Editing a minibinder against a Uma2 family endonuclease

The binder covers a surface made of a helix, a neighboring strand and the surrounding loops on a Uma2 family endonuclease from Nonomuraea. A short strand of the 71-residue minibinder pairs with the target's backbone, and its two helices lie alongside. All structures and binding outcomes here are computed, not measured.

Target sequence: MWRAEHVALDHPEGMIVTAKVLERPITEKPTMQESYKRACELFPSHRVEFIDGRIVVNDVPTWDHNKIISRLLKLIISMVTDRDWEIGTNIKLFLGAQADRYIPDLTIVPPHPRMWRDDEVYGEDTNLVVEVVSPSSVHDDHAVKPREYARAGVPLYLLIDPAQSIAILFSLPTGKGYQHRTQVELGTALDLPEPWKLAIDTGKLVEA

Starting binder: RQYGLRHAVRRPIRIMKRRLAALQAAPDAGSPRTQRLITATATYITELQLFLADIIAAGINPEDDNLDDDD

Each step edits the current lead, the best binder so far.

Problem 1. True or false: His7 to Ala with Leu67 to Ala weakens binding.

Solution. False; predicted binding barely shifts, and the starting design stays. Position 7, in the first helix, and position 67, in the tail, have no lasting target contact before or after.

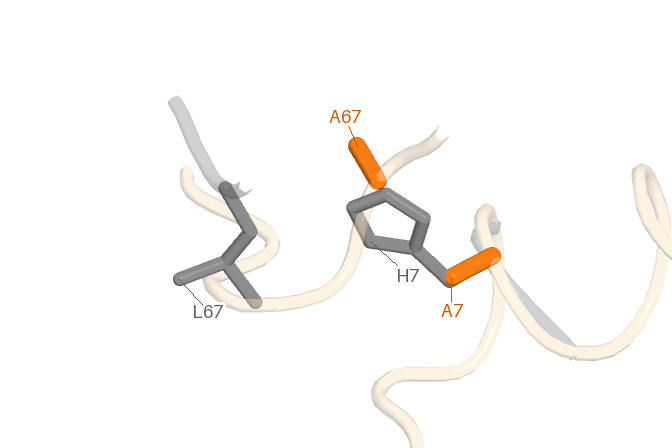
His7 to Ala and Leu67 to Ala, with old side chains gray and new ones orange; target residues, blue in other close-ups, are too distant to appear. These views use one predicted model apiece and draw its polar contacts as dashes; the text counts only contacts that most of the models share.

Problem 2. Is Leu48 to Asp with Phe51 to Leu worth making?

Solution. Probably not; binding is predicted to fall sharply. In the binder's second helix, Leu48 rests on target Leu42, and Phe51 covers target Ser35, Arg38 and Leu42. The variant cannot be placed reliably on the target. Burying a charge and shrinking the neighboring side chain could each spoil this hydrophobic patch.

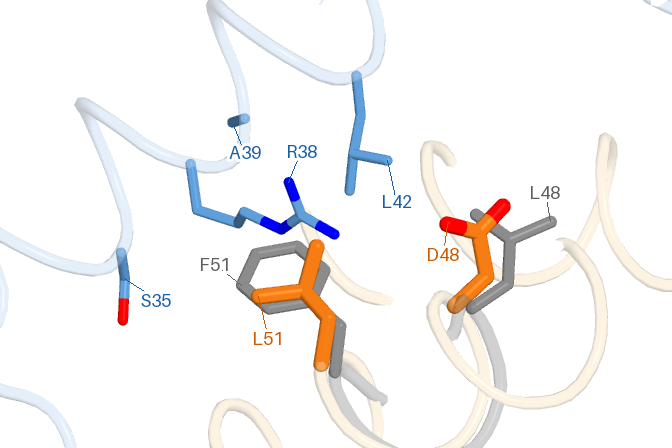
Leu48 to Asp and Phe51 to Leu, beside target Ser35, Arg38, Ala39 and Leu42.

Problem 3. Would Tyr44 to Asp with Phe51 to Asn improve on the current lead?

Solution. No, a large setback is predicted. Binder Tyr44, also in the second helix, lies against target Leu9, Val17 and Ala19, while Phe51 meets the target helix. With both rings gone, no dependable binding arrangement emerges, probably because small polar groups cannot replace their packing.

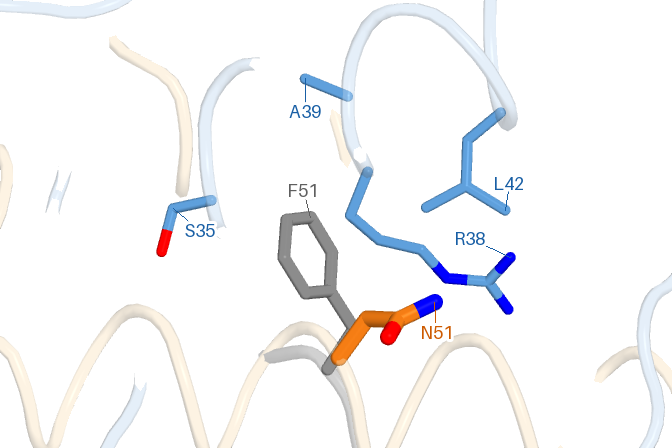
Phe51 to Asn, beside target Ser35, Arg38, Ala39 and Leu42.

Problem 4. Does Met16 to Gln with Ala53 to Glu reduce affinity?

Solution. No, predicted affinity increases, and both edits enter the current lead. Neither position 16 in the first helix nor 53 in the second holds a steady target contact in either design, and binder Asn61 loses its packing against target Ile55. The contacts do not explain the gain.

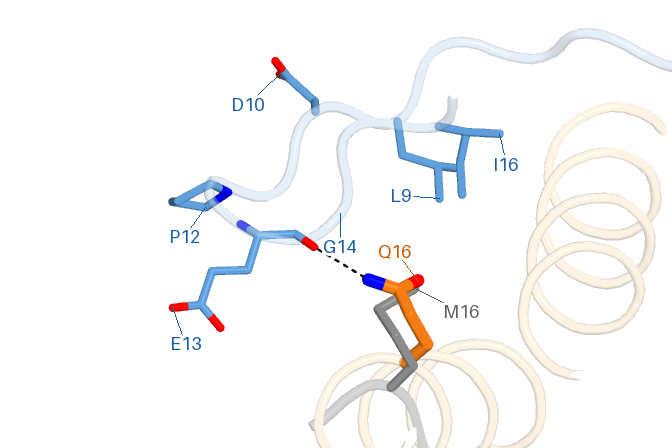
Met16 to Gln, with target Leu9, Asp10, Pro12 and Glu13.

Problem 5. After Ala40 to Val and Asp54 to Leu, does the binder bind more or less avidly?

Solution. Apparently neither; modelled binding looks unchanged, and neither second-helix edit is kept. Position 40 stays out of contact. Asp54 forms a salt bridge with target Arg24 and touches target Pro30, whereas Leu lies against target Ile26, Glu28 and Pro30 as the binder shifts. The new packing may offset the lost charge pair.

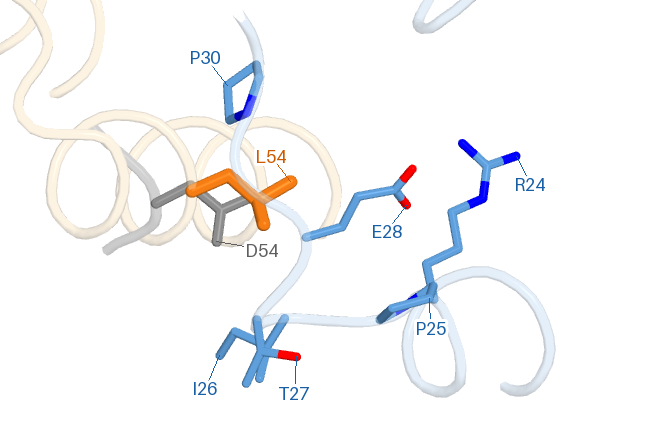
Asp54 to Leu, with target Arg24, Ile26, Glu28 and Pro30.

Problem 6. Is Gln2 to Arg with Tyr3 to Phe an improvement or a regression?

Solution. Neither; it is predicted to bind on par, so the current lead stands. In the binder's strand, Arg2 keeps glutamine's hydrogen bonds to target Asn58 and Ser136 and adds packing, but approaches target Lys145, whose like charge may cancel the benefit. Phe3 retains the backbone bond to target Val57, which needs no hydroxyl.

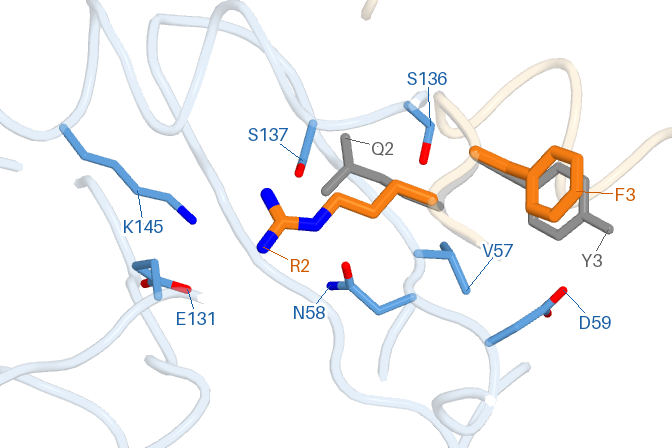
Gln2 to Arg and Tyr3 to Phe, with target Val57, Asn58, Ser136 and Lys145.

Problem 7. True or false: Gln2 to Asn with Leu50 to Gln weakens binding.

Solution. True, predicted binding weakens. Gln2 touches target Val56 and hydrogen-bonds to target Asn58 and Ser136. Asn, one carbon shorter, only grazes target Val57 and Asp59. Since Arg keeps those bonds, reach seems to matter. However, second-helix position 50 also loses its contact with target Arg24, so the blame may be shared.

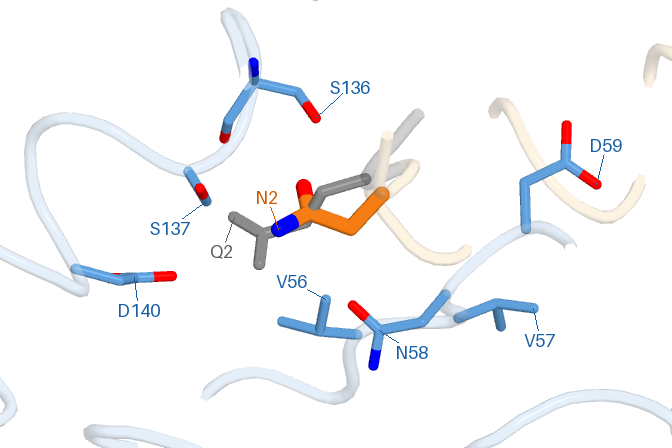
Gln2 to Asn, with target Val56, Asn58 and Ser136.

Problem 8. Is Gln16 to Met with Glu47 to Met worth making?

Solution. Probably not; binding is expected to fall. Glu47, in the second helix, trades its salt bridge with target Arg38 for packing against target Leu42, and the restored Met16 now touches target His11. Losing the charge pair is a plausible cause, though undoing part of step 4 may contribute.

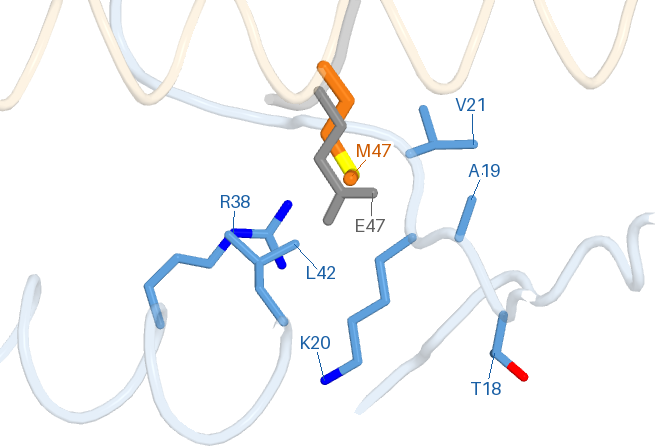
Glu47 to Met, with target Arg38 and Leu42.

Problem 9. Would Pro12 to Met with Thr43 to Ser improve on the current lead?

Solution. Yes, a large improvement is predicted, and both edits are carried forward. In the first helix, Met12 touches target Phe43 as proline did, while second-helix position 43 lets go of target Ala19. The binder resettles, bringing its Tyr44, Leu48 and Asn61 against target Leu42, Phe43 and Ile55, respectively. Proline disrupts helical hydrogen bonding, so its removal may permit a better fit, but neither edit is tested alone.

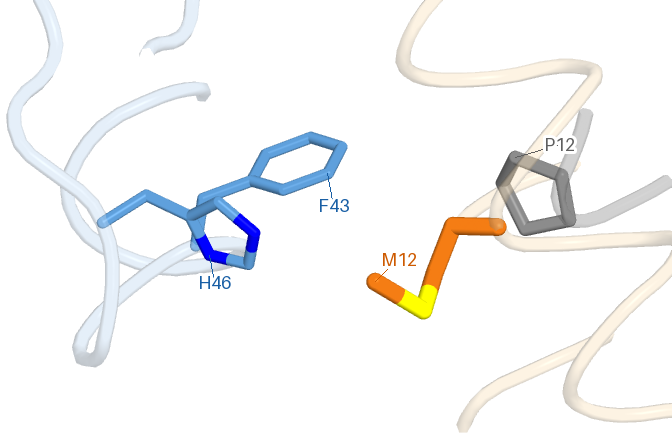
Pro12 to Met, with target Phe43 and His46.

Problem 10. After Tyr3 to Trp and Met12 to Arg, is binding more or less avid?

Solution. Apparently neither; computed binding holds level, and the edits are set aside. Trp3 preserves the hydrogen bonds to target Val57 and Asp59. Arg12 still meets target Phe43, plausibly through its hydrocarbon stem, although binder Leu48 slips off that ring.

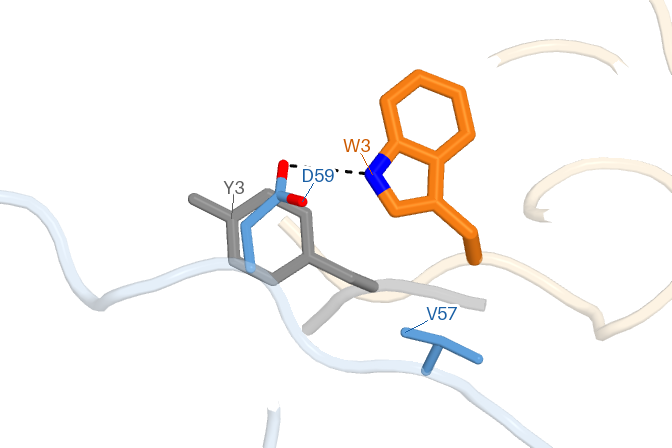
Tyr3 to Trp, with target Val57 and Asp59.

Problem 11. Does Asp54 to Trp with Asn61 to Met reduce affinity?

Solution. No, predicted affinity seems steady, and the current lead remains. Trp54 gives up the salt bridge but spreads over target Arg24, Pro30 and Arg38 and hydrogen-bonds to the backbone of target Glu28. In the tail, Met61 keeps the packing against target Arg54 and Ile55 without asparagine's hydrogen bond. Gains and losses may balance.

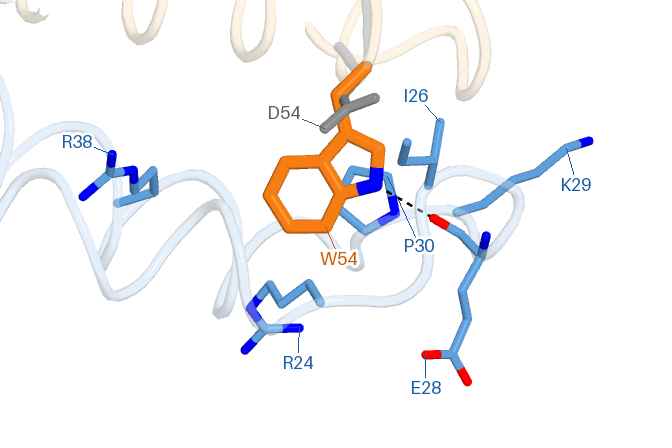
Asp54 to Trp, with target Arg24, Glu28, Pro30 and Arg38.

Problem 12. Is Met12 to Glu with Thr46 to Ile an improvement or a regression?

Solution. Neither; predicted binding is comparable, so the edits are not adopted. Second-helix position 46 has no steady contact either way. Glu12 touches target Phe43, as Met and Arg do, while binder Leu48 again loses that contact. This suggests that a long, helix-compatible side chain suffices at position 12, whatever its charge.

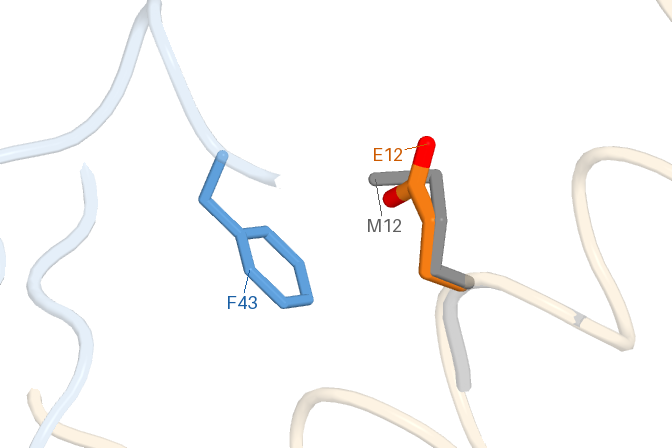
Met12 to Glu, with target Phe43.

Problem 13. True or false: Leu5 to Met with Phe51 to Asn weakens binding.

Solution. True, and the predicted loss is large. Leu5, early in the first helix, holds target Ile55 through packing and a backbone hydrogen bond, while Phe51 spans target Ser35, Arg38, Ala39 and Leu42. The variant finds no reliable placement. Leu to Met is conservative, so Asn51, shared with step 3, is the likelier cause.

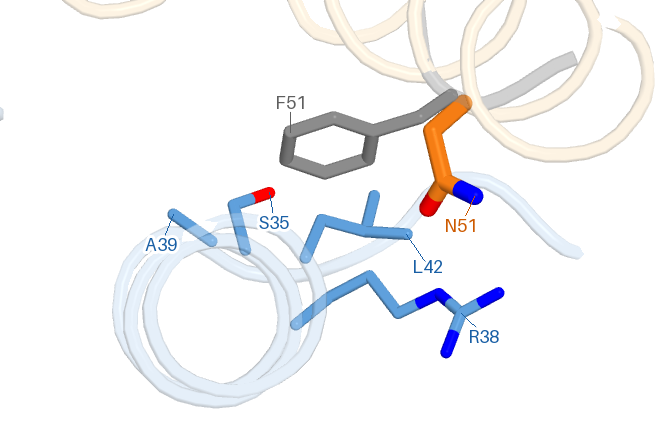
Phe51 to Asn, with target Ser35, Arg38, Ala39 and Leu42.

Problem 14. Is Ile55 to Val with Asn61 to Ser worth making?

Solution. Not for binding; no change is expected, and the current lead stays. Binder position 55, in the second helix, only brushes target Ser35 with either side chain. Ser61 loses asparagine's packing and hydrogen bond and merely grazes target Ile55, while binder Ile60 gains contact with target Pro30. As in step 11, Asn61 appears replaceable.

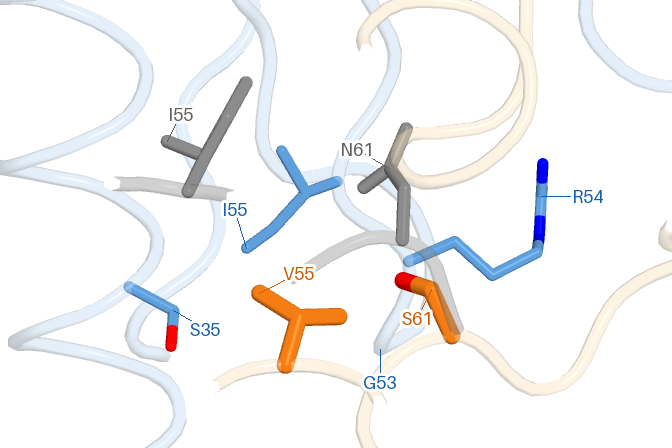
Binder Ile55 to Val and Asn61 to Ser, with target Ser35, Arg54 and Ile55.

Problem 15. Would Phe51 to Val with Glu53 to Trp improve on the current lead?

Solution. No, a setback is predicted. Val51 reaches target Arg38 and Leu42 but no longer Ser35 or Ala39, and Trp53 loses glutamate's faint contact with target Arg24. The binder shifts, breaking the hydrogen bond from its Gln2 to target Asn58. Valine is probably too small for this patch, although Trp53 may contribute.

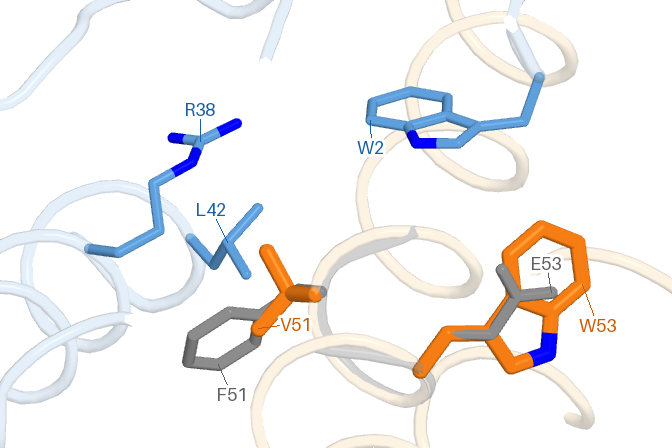
Phe51 to Val and Glu53 to Trp, with target Trp2, Arg38 and Leu42.

The best design comes from step 9 and carries Pro12 to Met, Met16 to Gln, Thr43 to Ser and Ala53 to Glu. It is predicted to bind far better than the start, with a confidently modelled interface.

Final binder: RQYGLRHAVRRMIRIQKRRLAALQAAPDAGSPRTQRLITATASYITELQLFLEDIIAAGINPEDDNLDDDD

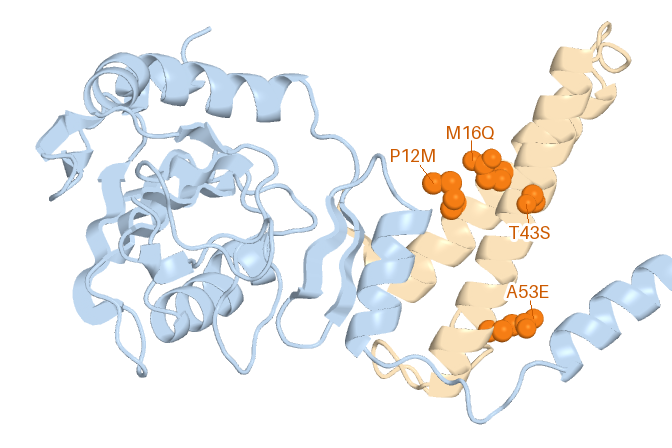
The final complex, with the target pale blue, the binder pale orange and side chains that differ from the start as orange spheres.

The predictions favor a hydrophobic center over the target helix: an aromatic ring at binder position 51, with Tyr44 and Leu48 against target Leu42. Every variant replacing Phe51 fares worse, though always alongside another edit. They also favor backbone pairing with target Ile55, Val57 and Asp59, a long hydrogen-bonding side chain at binder position 2, an acid at 47 facing target Arg38, and a helix-compatible residue at 12 against target Phe43. Binder Gln16, Ser43 and Glu53 accompany the predicted gains without a clear contact role.

Binder position 3 accepts other aromatic rings, and 54 and 61 tolerate varied chemistry. The predictions argue against small or polar residues in the hydrophobic center, shortening position 2, removing the charge at 47 and, tentatively, proline at 12.